Binder design against an IS110 family transposase

A valine on a beta strand, a small hydrophobic side chain flanked in sequence by a lysine and a histidine, is the landmark of the site studied here. The target is an IS110 family transposase from Bacilli, possibly a single domain of it, and the binder is a helical minibinder of 64 residues.

Target sequence: MRAVFGIDMSKASSEVAILVNGEKVHSYTMSNDALGFARLLGDLRTVHKPEIIFEATGVYSRRLQAFLDEHGYAYTRLNPLEAKKQLDSLRVRKTDQIDAEKLAQSQFVLNRKPTFVQ

Starting binder sequence: NNEARQEFLKLLAPRMRRKARMRGGKVIAKLAKRAERMLRRMEKDIDSITAKDVQKLYGKFSAQ

The predicted pose of the binder on its target:
């Protein structure tokens, strides 16, 4: 069983998409605070060795990165240019948005090694 | 696909039962029973459980 978390952190809200063997099993909006990260931690603990993908969004993604480092999770952090380039080849023609689900879906195709490992 | 749903439910059901025992909670225990019923239905017909059924079940568990 392979579980992938796509996470899109922003000022107003942050999105989480959880895919298992390529199929979305959950998605939700989380707050960028202790309550939101507690929810995320509960989901991360449900699965063994989750793969985690997010786009670097400056200050808003730094809290996520610090949280993942603190709890010993490996992850892939994409800069915006990498994210755009990689997802263009997977682009759904109805939308150009890079979102949490698309980040997670791309991992099942690209099979990236984590860029940050504990 | 349907095999992925079954595999995930097989993981999820025992975790729900463990959390219900450790924390004590009728909601989590009911979710575990629901997951087990879904698995029994899939044994008879693998297509009887949809992706949305699993999403609804896990979403309720994740909120606990």
């Amino acid at each position: 069983m392979r579980a992938v978390f796509g996470i899109d952190m922003s000022k107003a809200s942050s999105e989480v998409a959880i895919l298992v063997n390529g199929e979305k099993v959950h998605s939700y909006t989380m707050s960028n605070d202790a309550l939101g990260f507690a929810r995320l931690l509960g989901d991360l603990r449900t699965v063994h060795k989750p793969e985690i993908i997010f786009e670097a969004t400056g200050v808003y993604s730094r809290r996520l990165q610090a949280f993942l480092d603190e709890h010993g999770y490996a992850y892939t952090r994409l800069n915006p240019l990498e994210a755009k380039k990689q997802l263009d080849s997977l682009r759904v023609r109805k939308t150009d948005q890079i979102d949490a689900e698309k980040l997670a879906q791309s991992q099942f195709v690209l099979n990236r090694k984590p860029t940050f490992v504990q | 696909n349907n095999e992925a749903r079954q595999e995930f439910l097989k993981l999820l059901a025992p975790r729900m039962r463990r959390k219900a025992r450790m924390r004590g909670g009728k909601v989590i225990a009911k979710l575990a029973k629901r997951a087990e019923r879904m698995l029994r239905r899939m044994e008879k017909d693998i297509d009887s459980i949809t992706a949305k059924d699993v999403q609804k079940l896990y979403g309720k568990f994740s909120a606990q």

All structures and outcomes described here are a model's predictions, and none comes from an experiment. Each variant makes one mutation in the current lead, meaning the best design so far, and is compared with that lead.

1. Binder Arg5 to Lys, in helix 1, is inferior by the score. The mutation keeps the positive charge but trades a broad guanidinium group for a compact amine. Neither the starting design nor this variant is placed reliably on the target, so there are no contacts to explain the difference.

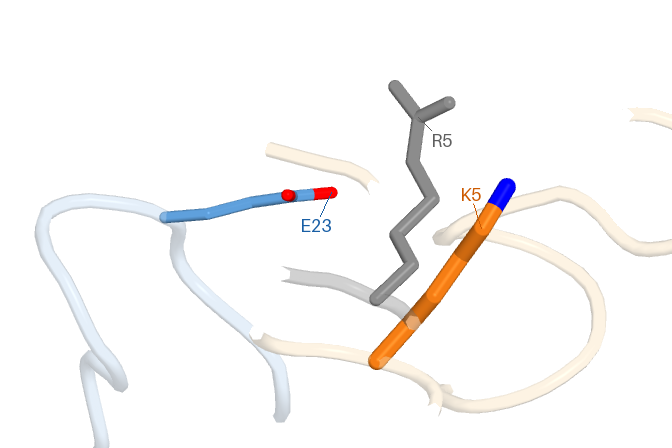
Binder Arg5 to Lys is shown near target Glu23, with the old side chain in gray, the new one in orange and the target residue in blue. Each close-up shows one of several predicted models, with close polar atoms joined by dashes; the description keeps to bonds found in a majority of the models.

2. With binder Ala63 to Gly, near the end of helix 3, computed binding goes down. The docking is again uncertain. Glycine makes a backbone more flexible and may fray the helix end, although this is an inference from general chemistry alone. The starting design remains the current lead.

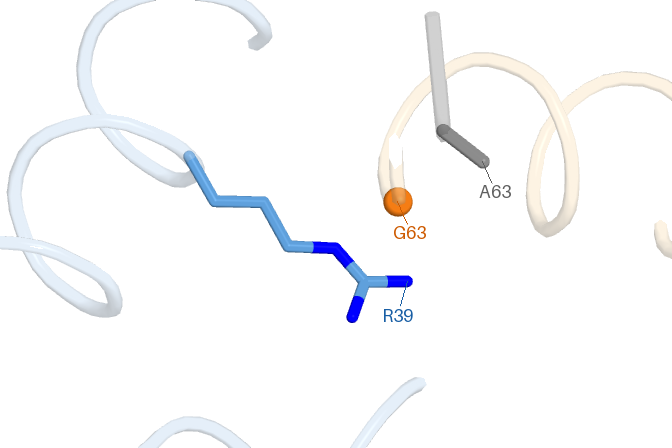
Binder Ala63 to Gly is shown with target Arg39.

3. Binder Gly25 to Ser, in a loop, is predicted to improve binding greatly. The binder now takes up a well-defined position on the target, yet the serine makes no lasting contact with it. Serine allows fewer backbone conformations than glycine, so it may steady the loop and the helices on either side. This variant becomes the current lead.

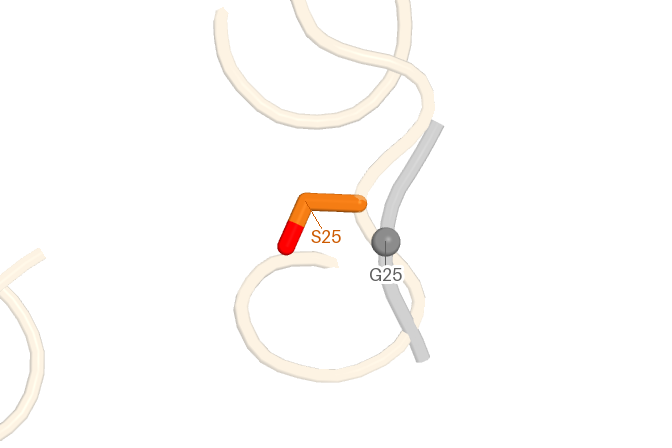
Binder Gly25 to Ser is shown, with no target residue near enough to draw.

4. Binder Arg5 to Leu sends computed binding sharply down. Arginine lies against target Glu23 and forms a salt bridge with it, whereas leucine only grazes target Glu23 and Val25. Elsewhere, binder Val54 gains packing against target Val25, and binder Gln55 against target Lys24. In this particular lead, those gains apparently fail to make up for the lost arginine contacts.

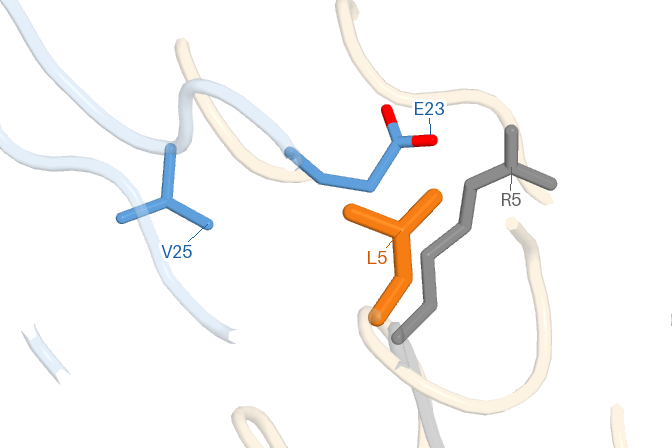
Binder Arg5 to Leu is shown with target Glu23 and Val25.

5. Binder Val54 to Trp, in helix 3, is far inferior by the score. The valine makes only glancing contact with target Val25, and with tryptophan the binder has no dependable placement. A light contact need not mean there is spare room, and the large indole ring probably does not fit.

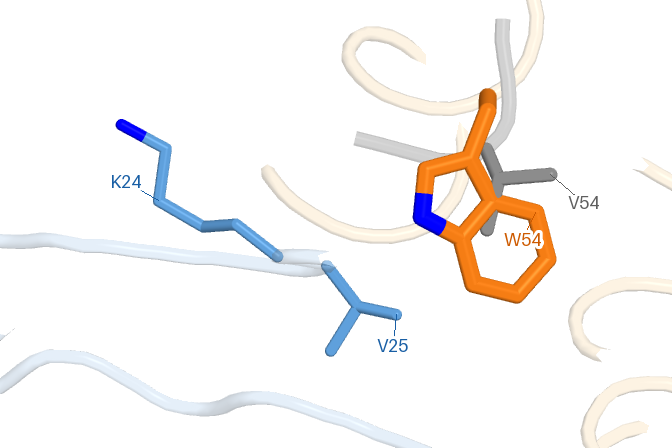
Binder Val54 to Trp is overlaid on the earlier design's pose, beside target Lys24 and Val25.

6. Binder Ala51 to Tyr, also in helix 3, is predicted to impair binding severely. Alanine rests against target Glu23, while the tyrosine variant cannot be docked with confidence. The helix likely passes too close to the target strand here to admit an aromatic ring.

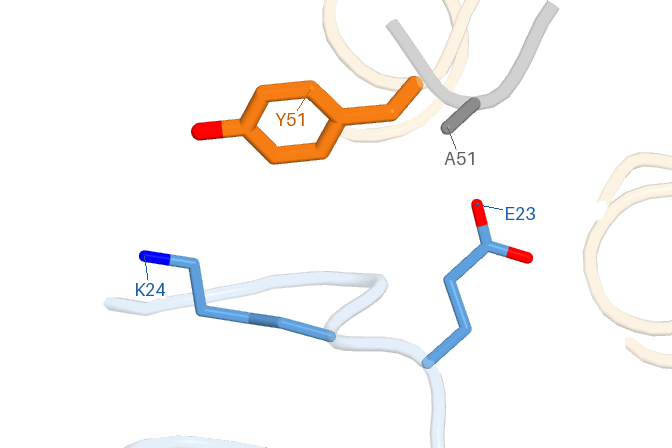
Binder Ala51 to Tyr is shown with target Glu23 and Lys24.

7. Changing binder Ala63 to Ile lowers computed binding. Both side chains merely brush target Arg39, so the contacts do not explain the result. Alanine favors a helix more than either glycine or beta-branched isoleucine, which could account for both outcomes at this position.

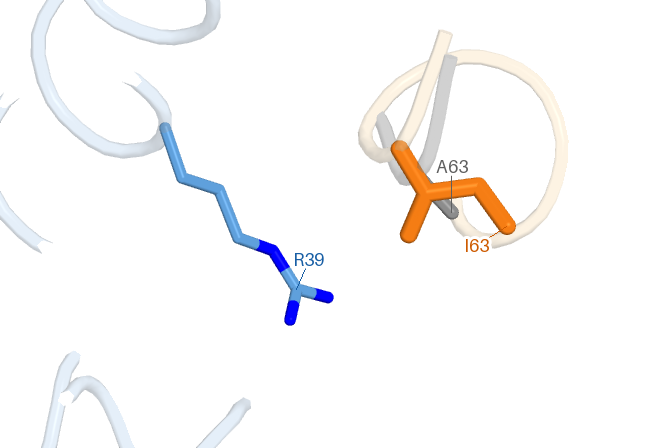
Binder Ala63 to Ile is shown with target Arg39.

8. Binder Leu11 to Gly, in helix 1, gives a variant that is much inferior by the score. Leucine sits against target Met1, and without it the complex loses its defined arrangement. Glycine both removes a hydrophobic contact and tends to loosen a helix, and either effect could contribute.

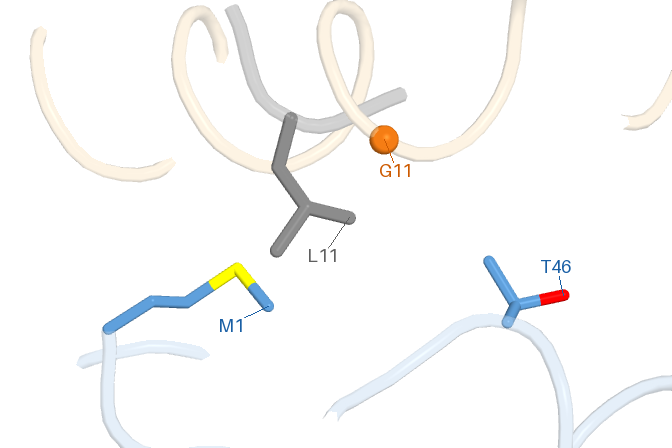
Binder Leu11 to Gly is shown with target Met1 and Thr46.

9. With binder Lys19 to Glu, in helix 1, computed binding goes up by a large margin. Neither residue holds a steady contact with the target, but the interface shifts. Binder Phe8 and Leu11 gain packing against target Val47, and binder Arg15 gains a hydrogen bond to the backbone of target Gly42. In exchange, target Glu23 loses its hydrogen bond to the backbone of binder Asn1 and its packing with binder Arg5, while binder Glu7 releases the backbone of target Met1. The charge reversal may act indirectly, perhaps by easing repulsion in a stretch rich in lysine and arginine. The current lead now carries Ser25 and Glu19.

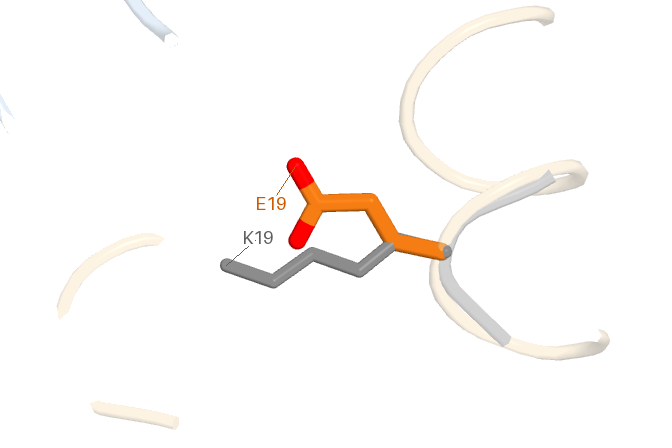
Binder Lys19 to Glu is shown with the old binder laid onto the new pose and no target residue within drawing range.

10. Binder Glu3 to Tyr, early in helix 1, is predicted to impair binding strongly. Neither side chain engages the target consistently. The backbone of binder Asn1 regains its hydrogen bond to target Glu23, but binder Tyr58 loses its packing against target Val25. Glutamate often stabilizes the first turn of a helix, so its removal may disturb how the binder is seated.

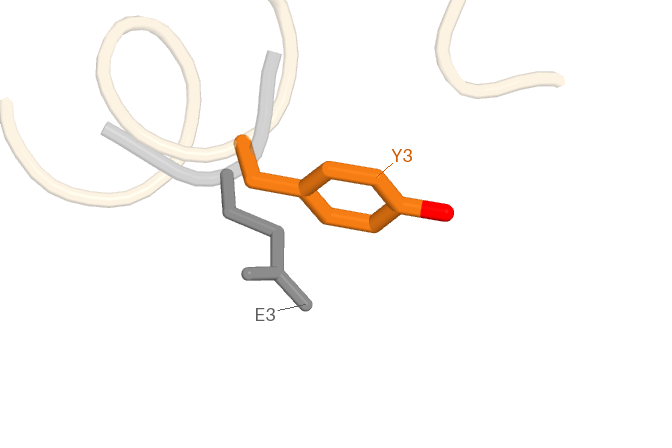
Binder Glu3 to Tyr is shown, with no target residue close enough to include.

11. Binder Phe8 to Leu, in helix 1, is far inferior by the score. The phenyl ring nestles among target Met1, Val20, Val25 and Val47, whereas the leucine variant finds no reliable binding position. Leucine is also hydrophobic, so this patch seems to need the size and flat shape of the ring as well.

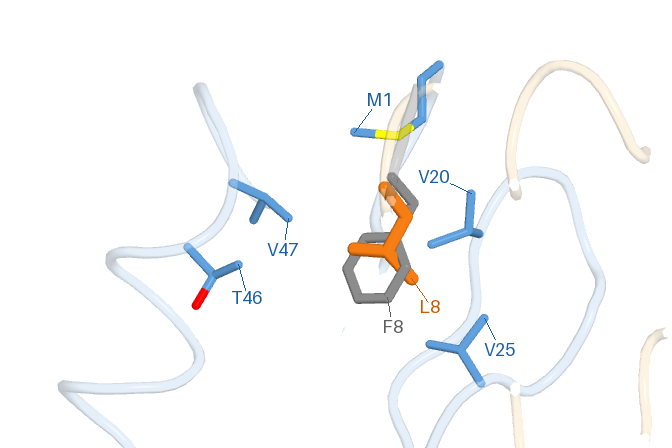
Binder Phe8 to Leu is overlaid on the earlier design's pose, among target Met1, Val20, Val25, Thr46 and Val47.

12. For binder Gln55 to Glu, in helix 3, computed binding falls steeply. Glutamine lies against target Lys24 and Val25. Glutamate keeps the valine contact and forms a salt bridge with the lysine, while binder Leu11 loses its packing against target Val47. The new charge pair may not repay the cost of partly burying a carboxylate and losing hydrophobic contact elsewhere.

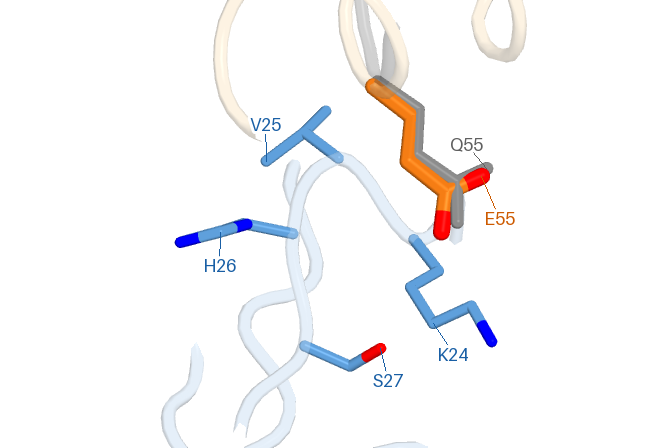
Binder Gln55 to Glu is shown with target Lys24, Val25, His26 and Ser27.

13. Binder Tyr58 to Arg, in helix 3, is predicted to impair binding greatly. Tyrosine presses against target Ile18, Val25 and His26 and makes a hydrogen bond to target Asp43. With arginine, the binder's position becomes uncertain. Arginine could in principle pair with the aspartate, but it probably cannot replace the packing of an aromatic ring.

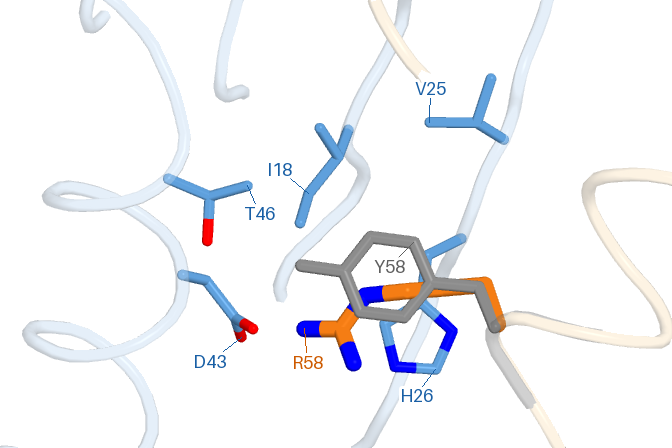
Binder Tyr58 to Arg is overlaid on the earlier design's pose, with target Ile18, Val25, His26, Asp43 and Thr46.

14. Binder Arg5 to Glu proves much inferior by the score. In the current lead the arginine forms a salt bridge with target Glu23, and the variant has no trustworthy docking. Repulsion between two neighboring carboxylates is a plausible cause.

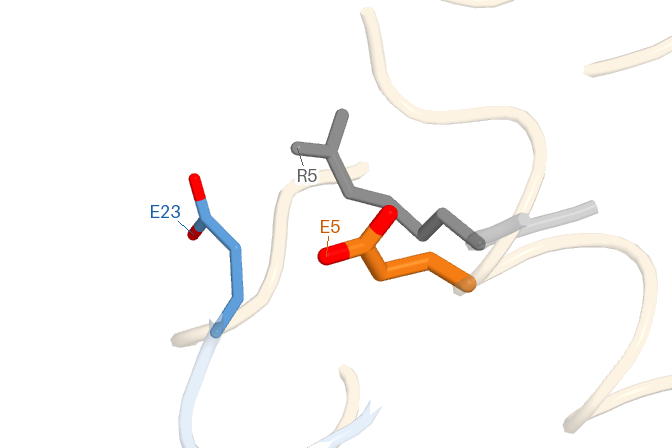
Binder Arg5 to Glu is shown with target Glu23.

15. Binder Ala4 to Arg, in helix 1, brings a large drop in computed binding. Alanine tucks against target Asn21, whereas the arginine variant does not settle into a clear position. The space beside this target loop appears too tight for a long, charged side chain.

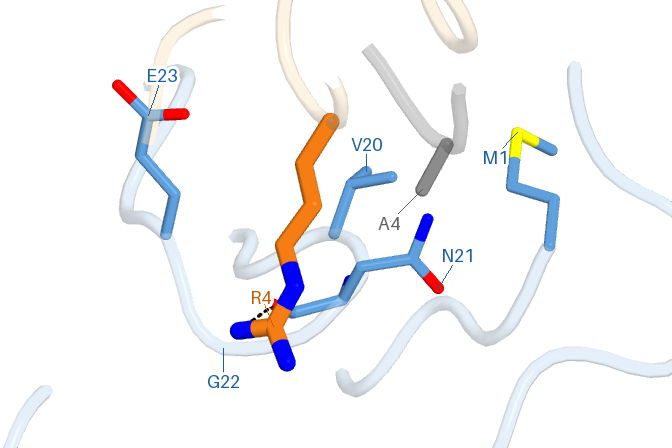
Binder Ala4 to Arg is shown with target Met1, Val20, Asn21, Gly22 and Glu23.

16. Binder Arg5 to Leu, now made alongside Glu19, is superior by the score. The salt bridge to target Glu23 gives way to light contacts with target Val20, Glu23 and Val25. Binder Glu7 recovers its hydrogen bond to the backbone of target Met1, and binder Ser62 loses its packing against target His26. The same mutation is strongly unfavorable in variant 4, where the binder still has Lys19. One reading is that the arginine, no longer packed against target Glu23 after variant 9, has become cheaper to give up. Leu5 joins the current lead.

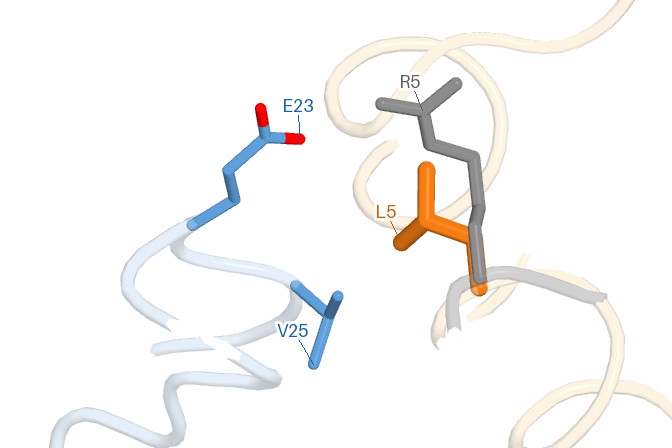
Binder Arg5 to Leu is shown beside target Glu23 and Val25.

17. Binder Ala4 to Lys is predicted to impair binding severely. Alanine fits against target Met1 and Asn21, and lysine keeps only the asparagine contact. Further along the helix, binder Leu11 loses its packing against target Val47, and binder Arg15 its hydrogen bond to the backbone of target Gly42. As with arginine at this position, a long side chain seems to push helix 1 out of place.

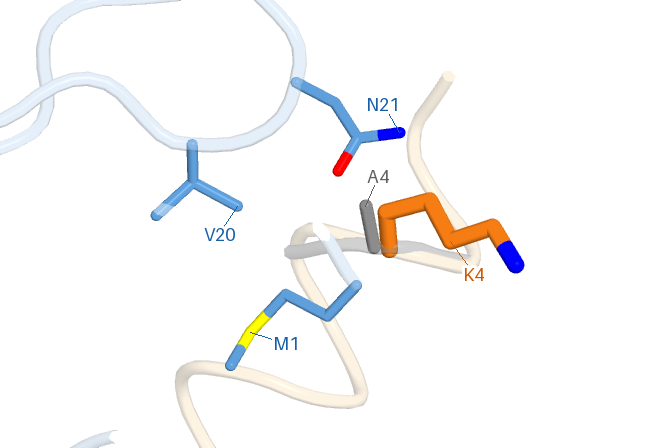
Binder Ala4 to Lys is shown with target Met1, Val20 and Asn21.

The best design overall is variant 16, which carries Gly25 to Ser, Lys19 to Glu and Arg5 to Leu. It is far superior to the starting design by the score, and its interface is predicted with confidence.

Final binder sequence: NNEALQEFLKLLAPRMRREARMRGSKVIAKLAKRAERMLRRMEKDIDSITAKDVQKLYGKFSAQ

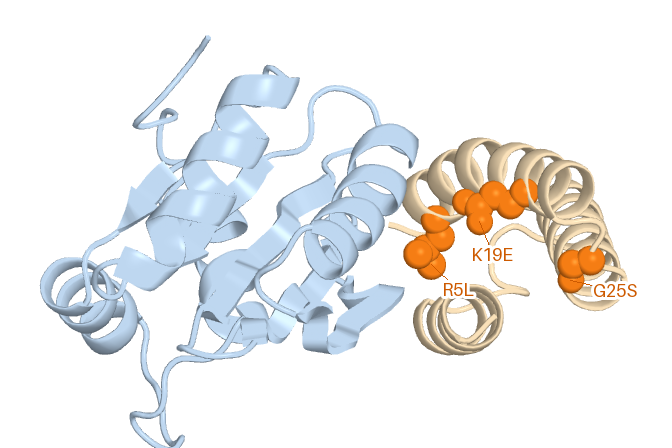
The whole final complex is shown with the target in pale blue, the binder in pale orange and the side chains that differ from the start as orange spheres.

Against this target, the predictions favor a hydrophobic center supplied by binder helices 1 and 3. Binder Phe8 provides an aromatic ring for target Met1, Val20, Val25 and Val47, and binder Leu11 an aliphatic side chain for target Thr46 and Val47. Binder Tyr58 offers both a ring for target Ile18 and His26 and a hydrogen bond to target Asp43.

Polar contacts surround this center in the model, although no variant tests the following positions directly. Binder Arg15 forms a salt bridge with target Asp43 and hydrogen bonds to target Thr46 and the Gly42 backbone. Binder Glu7 hydrogen bonds to the backbone of target Met1, and binder Ser62 to target His26 and Arg39.

Where the chains approach closely, the predictions favor small or neutral side chains: binder Ala4 against target Met1 and Asn21, binder Ala51 against target Glu23, and binder Val54 and Gln55 against target Val25. Elsewhere in the binder they prefer Glu3, Glu19, Ser25 and Ala63, with Leu5 favored only once Glu19 is present. They disfavor bulky residues at binder positions 4, 51 and 54, negative charge at 5 and 55, glycine at the helical positions 11 and 63, and loss of the aromatic rings at 8 and 58.